A methionine marks this site on the target, an EthD domain-containing protein from Elsinoe australis. It sits in a helical stretch rich in charged residues, beside a partly hydrophobic patch of strands. The binder is a 124-residue nanobody, numbered sequentially along its chain.

Target sequence: MSDGKFSIQVLYPASAAPTFNMDYYINVHVKKATDAFKDAGILSCIVSQLDPSSGYCVSTMMIFESKEAVEKNMSGPVAEELRNDVPNFSSEEPISLAGGVVSML

Starting nanobody: QVQLQESGGGLVQAGGSLRLSCAASGRGFSKYVMGWFRQAPGKEREFVATVSSNGRRTVYADFVKGRFTLSRDNAKNMVYLQMNSLKPEDTAVYYCGAAAFMINPDSPKIYAYWGQGTQVTVSS

Predicted complex (target, then binder):
Amino acid sequence: MSDGKFSIQVLYPASAAPTFNMDYYINVHVKKATDAFKDAGILSCIVSQLDPSSGYCVSTMMIFESKEAVEKNMSGPVAEELRNDVPNFSSEEPISLAGGVVSML
Amino acid sequence: QVQLQESGGGLVQAGGSLRLSCAASGRGFSKYVMGWFRQAPGKEREFVATVSSNGRRTVYADFVKGRFTLSRDNAKNMVYLQMNSLKPEDTAVYYCGAAAFMINPDSPKIYAYWGQGTQVTVSS
């Protein structure tokens, strides 16, 4: 069984761009997420502002030490808090993409 | 917190249909990702299908092959699994589960809440 690193990419649709509150997102939402996950295996968190012509306006990439670390945190009570916080910064719900990390350079 | 109760199971002939229901009580149903899993005796709980909280994204296990349709009614706090063209291999206890995020939805480990299950038996 692979114990390799695991990634989650959260993508906000381009339609959220006009009113997306980046300062709240970074300083409140993402900070809450990374603080809650720091003892639960999060290794990095990168927030990117995207060209909306791609179909998305914001990407957040998180790397976790394992798939198990991700799954444990997603069933915990902080996950519900983070889900409920989304309307405070985005008019649109994000999509999440997850997968095993196969290479890091 | 949400509590889940499945219903609609029973005995059906191969090729027949059943509609399973999952009734949710408690707060915030419309915010949960909802999934169906099944478990046959002596086997691990197997992913069937999951639907996003707003109903816009649905993922099915490969074995479904268009035979099952998952839907939700957030006004009624209900999730439905329409199962058509049933086969004896579909015999199992079917469980609904609730998760905060649609991340690894085929893993039972992301679901925080589960119902008690409903038996589906497909005879040949």

All structures and outcomes here are computed, not measured: a change in binding reflects how a structure prediction model rates each mutant's interface.

In the starting design, CDR3 makes most of the contacts. The binder's F101, I103 and I110 gather around that methionine, the target's M74. Binder residues N104 and S107 hydrogen-bond to target E71, Y32 and Y113 do so to target E80, and the K31 backbone bonds to target R83. Each mutant is built on and compared with the reference, the best design so far, which is initially the starting nanobody.

## Mutant 1: positions 100 and 102

Changing A to Y at position 100 and M to R at position 102 is predicted to be very harmful. In the reference, these CDR3 residues lie against target A79 and E80 and at the edge of target S96, respectively. The mutant cannot be placed reliably. Added bulk or a new charge could be responsible, and both edits are dropped.

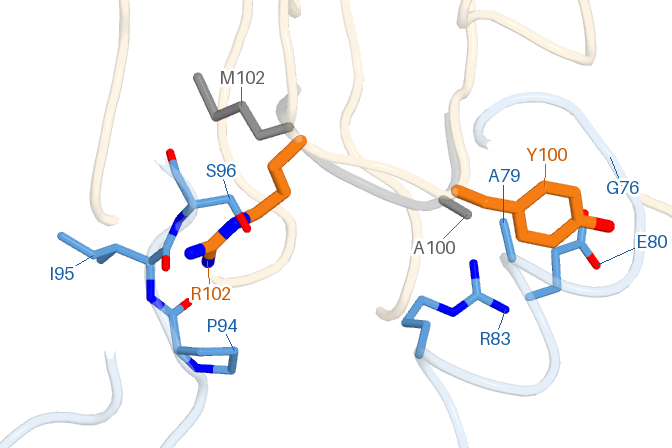
A to Y at position 100 and M to R at position 102, overlaid on the reference pose near target A79, E80 and S96, with old side chains gray, new ones orange and target residues blue. In every panel, a dashed line is a polar contact in that particular model; the text follows the consensus of the predictions, so the two can differ.

## Mutant 2: position 112

With A to G at position 112, the modelled interaction gets much weaker. The CDR3 alanine only grazes target S75, yet the glycine mutant has no dependable pose. Glycine may make the loop too flexible to hold its shape, and alanine stays.

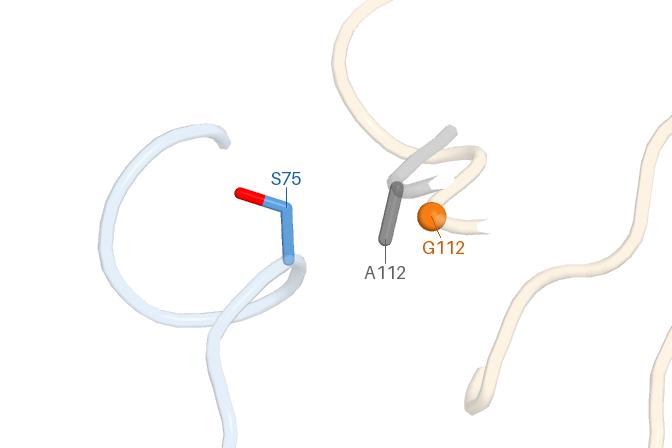
A to G at position 112, beside target S75.

## Mutant 3: position 57

R to S at position 57 gives a far poorer predicted binder. This CDR2 arginine just brushes target S96, and with serine the model finds no convincing placement. So light a contact does not explain the loss. The reference keeps arginine.

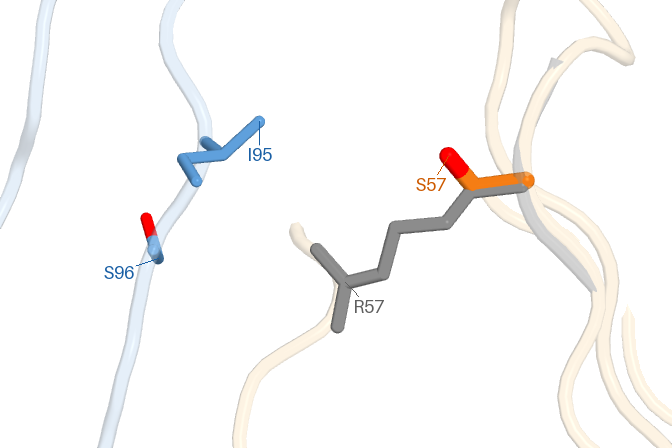
R to S at position 57, overlaid on the reference pose near target I95 and S96.

## Mutant 4: positions 32 and 109

Y to T at position 32, with K to N at position 109, makes the nanobody much less likely to bind, by the model. Y32 in CDR1 hydrogen-bonds to target E80 and rests against R83, while K109 in CDR3 lies along target E71. The mutant's pose is uncertain. Threonine may be too short to reach E80, and asparagine removes a positive charge beside a glutamate. Neither edit is kept.

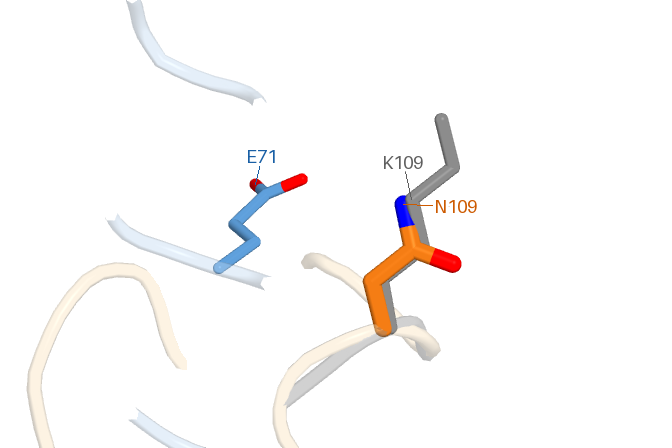
K to N at position 109, overlaid on the reference pose beside target E71.

## Mutant 5: position 56

The edit R to Y at position 56 is predicted to be strongly harmful. The CDR2 arginine has no consistent contact with the target, so the contacts cannot say why tyrosine leaves the complex without a reliable arrangement. The reference is unchanged.

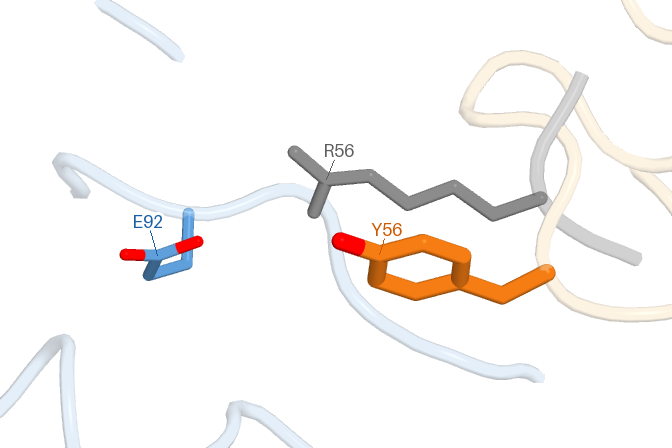
R to Y at position 56, near target E92.

## Mutant 6: positions 52 and 100

Combining S to D at position 52 with A to F at position 100 gives a better predicted binder. Position 52 in CDR2 makes no lasting target contact with either side chain. The phenylalanine retains alanine's contacts with target A79 and E80 and extends to S75 and R83.

A ring can cover the helix surface and the nonpolar stems of charged side chains, which suggests a source for the gain, though neither edit is tested alone. The similar tyrosine in mutant 1 differs by a hydroxyl and comes with R102, so bulk alone is an unlikely explanation there. This mutant becomes the reference.

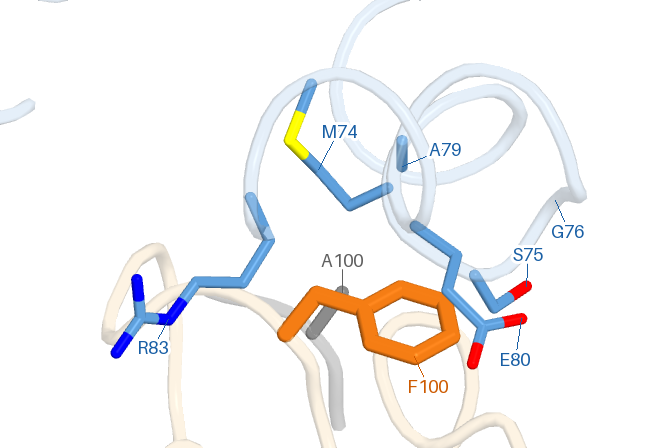
A to F at position 100, among target S75, A79, E80 and R83.

## Mutant 7: positions 100 and 112

The modelled interaction gets far weaker with F to L at position 100 and A to P at position 112. In the reference, F100 spans target S75, A79, E80 and R83, and A112 now sits against S75. The mutant has no trustworthy pose. Leucine lacks the ring's flat face, and proline may distort CDR3. Both edits are discarded.

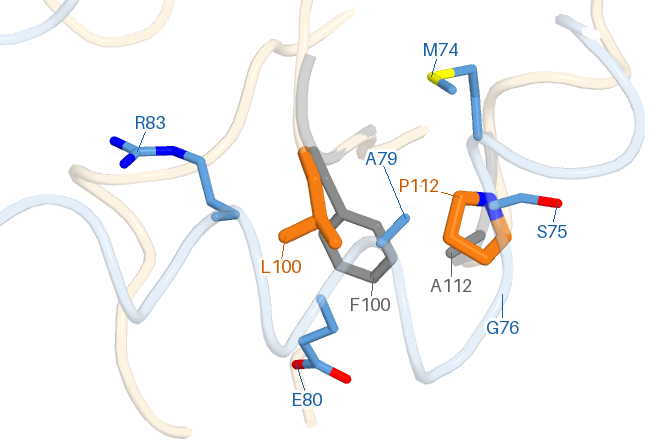
F to L at position 100 and A to P at position 112, overlaid on the reference pose near target S75, A79, E80 and R83.

## Mutant 8: positions 32 and 57

Y to R at position 32 plus R to N at position 57 yields a much poorer predicted binder. The edits replace the tyrosine bonded to target E80 and the arginine skimming target S96, and no clear binding mode remains. Arginine could in principle pair with E80, but might be repelled by target R83. Changing position 57 may also be enough, as in mutant 3. The reference stands.

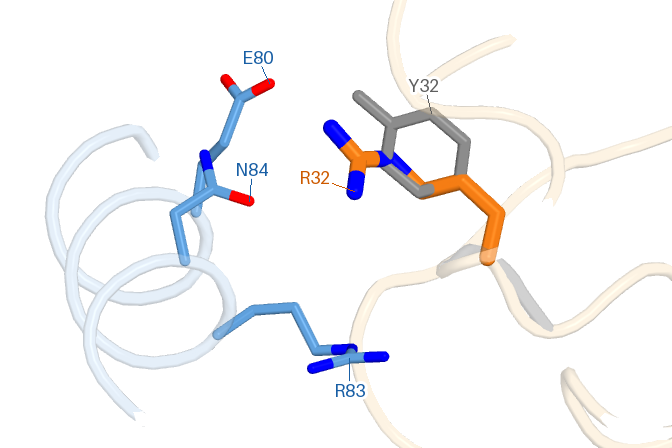
Y to R at position 32, overlaid on the reference pose near target E80, R83 and N84.

## Mutant 9: position 113

After Y to N at position 113, the model finds binding much less likely. The CDR3 tyrosine hydrogen-bonds to target E80, whereas the asparagine mutant cannot be positioned with confidence. Asparagine can donate a hydrogen bond too, but probably lacks the reach. Tyrosine is retained.

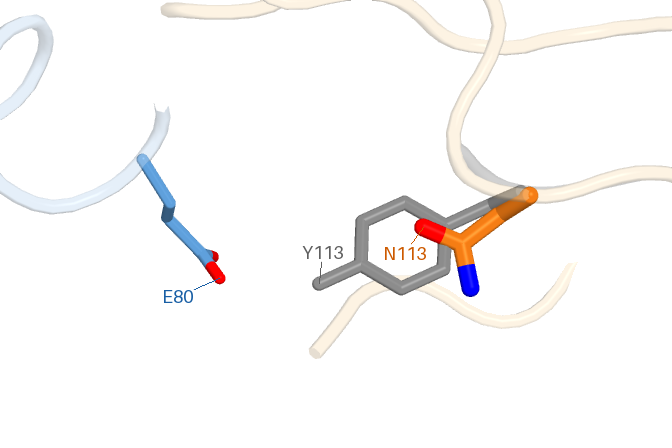
Y to N at position 113, overlaid on the reference pose beside target E80.

## Mutant 10: positions 110 and 111

Together, I to W at position 110 and Y to R at position 111 are predicted to do major harm. In CDR3, I110 nestles against target E71 and M74, while Y111 has only a glancing contact with S75. The mutant's placement is unresolved. Tryptophan may crowd the helix, or losing the tyrosine may unsettle the loop. Neither is carried forward.

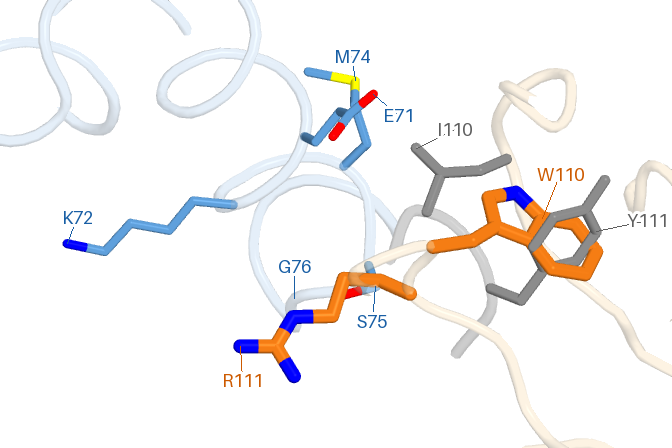
I to W at position 110 and Y to R at position 111, overlaid on the reference pose near target E71, M74 and S75.

## Mutant 11: position 57

R to I at position 57 makes the modelled interaction much weaker. Arginine's marginal contact with target S96 again gives way to an uncertain pose. Polar and hydrophobic replacements both fare badly, so arginine's length or charge may matter in a way the contacts do not show. It stays.

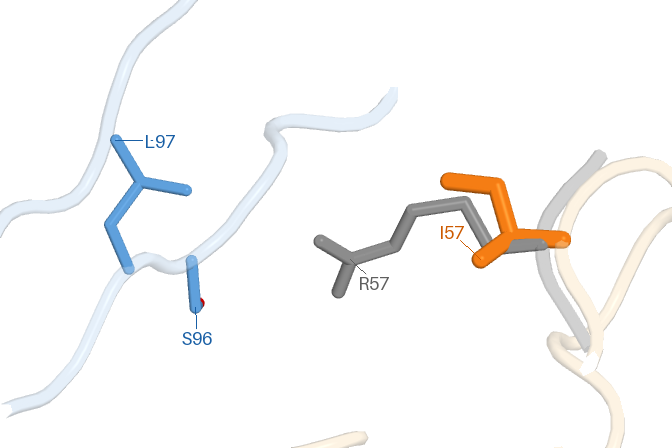
R to I at position 57, overlaid on the reference pose near target S96 and L97.

## Mutant 12: position 107

A far poorer predicted binder results from S to N at position 107. The CDR3 serine sits close against target E71 and hydrogen-bonds to it. With asparagine, the model settles on no reliable complex, perhaps because the larger amide does not fit a spacing suited to a hydroxyl. Serine remains.

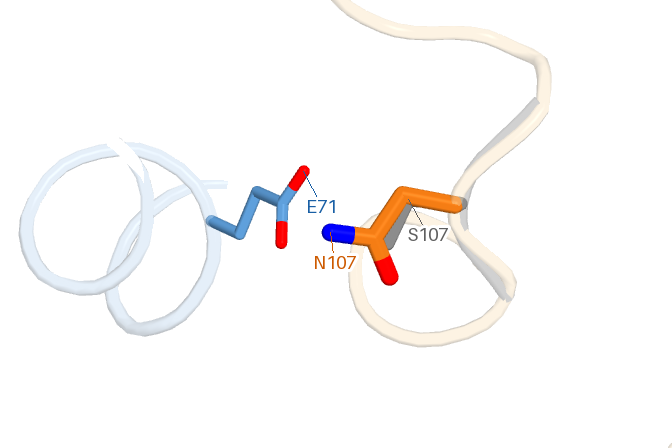
S to N at position 107, overlaid on the reference pose beside target E71.

## Mutant 13: position 104

N to L at position 104 is predicted to be helpful. The CDR3 asparagine contacts target F6 and hydrogen-bonds to E71. Leucine gives up that bond, keeps F6 and reaches K67 and V70, while binder I110 loses its contact with M74. An aromatic ring, a valine and a lysine stem offer largely nonpolar surroundings, which plausibly suit leucine better. This mutant is the new reference.

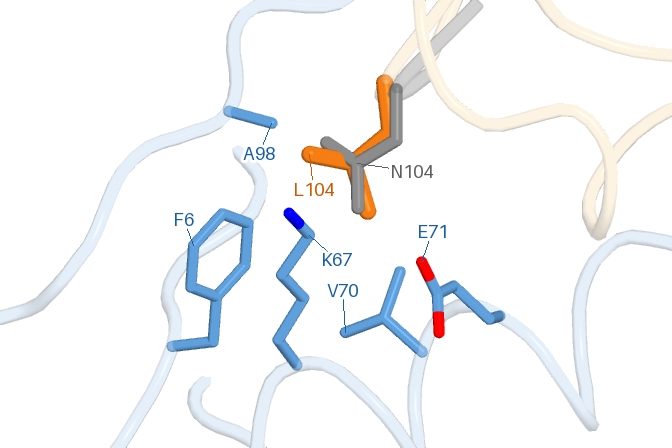
N to L at position 104, among target F6, K67, V70, E71 and A98.

## Mutant 14: position 56

Changing R to N at position 56 is predicted to be harmless, with no clear gain. Neither side chain holds a contact with the target. Arginine is therefore dispensable in this reference, and the loss in mutant 5 may reflect tyrosine's bulky ring. The edit is not adopted.

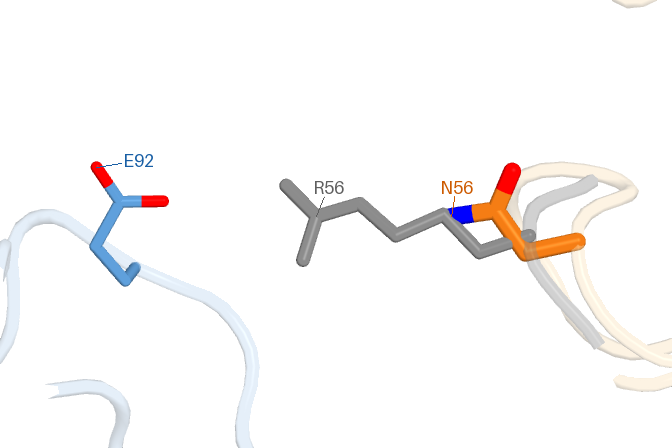
R to N at position 56, near target E92.

## Mutant 15: position 102

With M to L at position 102, the nanobody is more likely to bind, by the model. Both side chains only skim target S96, but the neighbouring binder residue I103 trades its contact with target I8 for one with A98. The benefit may be indirect, with branched leucine adjusting how CDR3 lies on the strands. The mutant takes over as the reference.

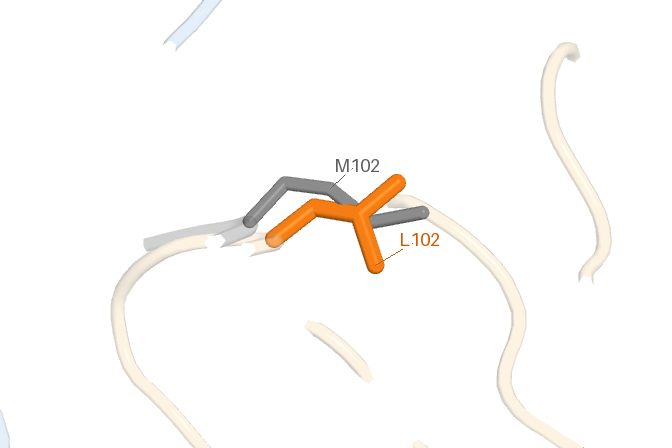
M to L at position 102, with no target residue close enough to be drawn.

## Mutant 16: position 53

S to G at position 53 leaves the modelled interaction about as strong as before. The CDR2 serine hydrogen-bonds to E93 in a target loop, and glycine makes no regular contact. That bond appears to contribute little, perhaps because water can replace it. The reference keeps serine.

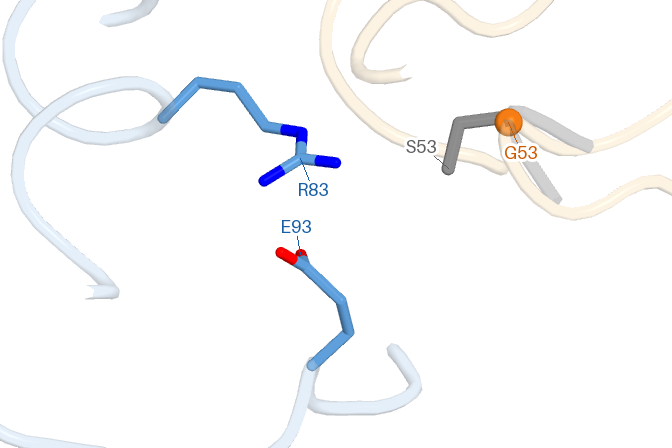
S to G at position 53, near target R83 and E93.

## Mutant 17: positions 31 and 101

The pair K to S at position 31 and F to L at position 101 gives a much poorer predicted binder. In CDR1, serine preserves lysine's backbone hydrogen bond to target R83. In CDR3, F101 touches target M74, A79 and R83, but leucine reaches only M74. Binder I103 also loses M74 and regains I8. The lost ring is the likelier cause, although removing lysine's charge may contribute. Both edits are dropped.

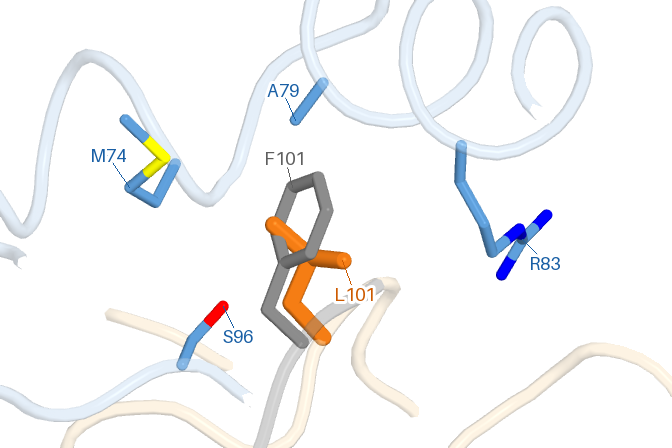
F to L at position 101, near target M74, A79, R83 and S96.

## The best design

Mutant 15 is the best overall and a far better predicted binder than the start, with a confidently modelled interface. It carries S to D at position 52, A to F at position 100, M to L at position 102 and N to L at position 104.

Final nanobody: QVQLQESGGGLVQAGGSLRLSCAASGRGFSKYVMGWFRQAPGKEREFVATVDSNGRRTVYADFVKGRFTLSRDNAKNMVYLQMNSLKPEDTAVYYCGAAFFLILPDSPKIYAYWGQGTQVTVSS

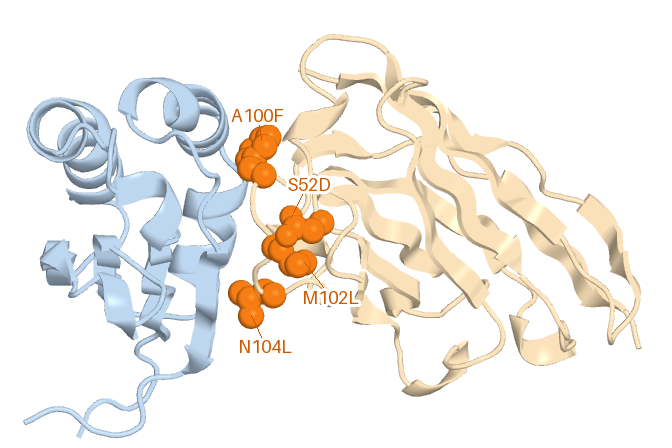
The final complex, with the target pale blue, the binder pale orange and the side chains that differ from the start as orange spheres.

## What the target wants

The predictions favor a hydrophobic CDR3 core. In the final model, binder F100 and F101 cover the helical surface from target M74 to R83, I103 and I110 both touch M74, and L104 meets target F6 and K67. Leucine at position 102 helps despite making little direct contact. The case for the two rings is less direct, since their edits always come paired with others.

Around this core, the predictions favor hydroxyl donors of the right length: binder Y32 and Y113 for target E80, and S107 for target E71, with K109 alongside. Not every hydrogen bond needs keeping, as those from binder positions 53 and 104 can be given up.

The model argues against asparagine at binder positions 107 or 113, tyrosine at 56, glycine at 112 and replacing R57. Paired edits also counsel caution with leucine at 100 or 101, arginine at 102, proline at 112 and changes at 32 or 109 to 111. Even a residue with little target contact can be costly to replace.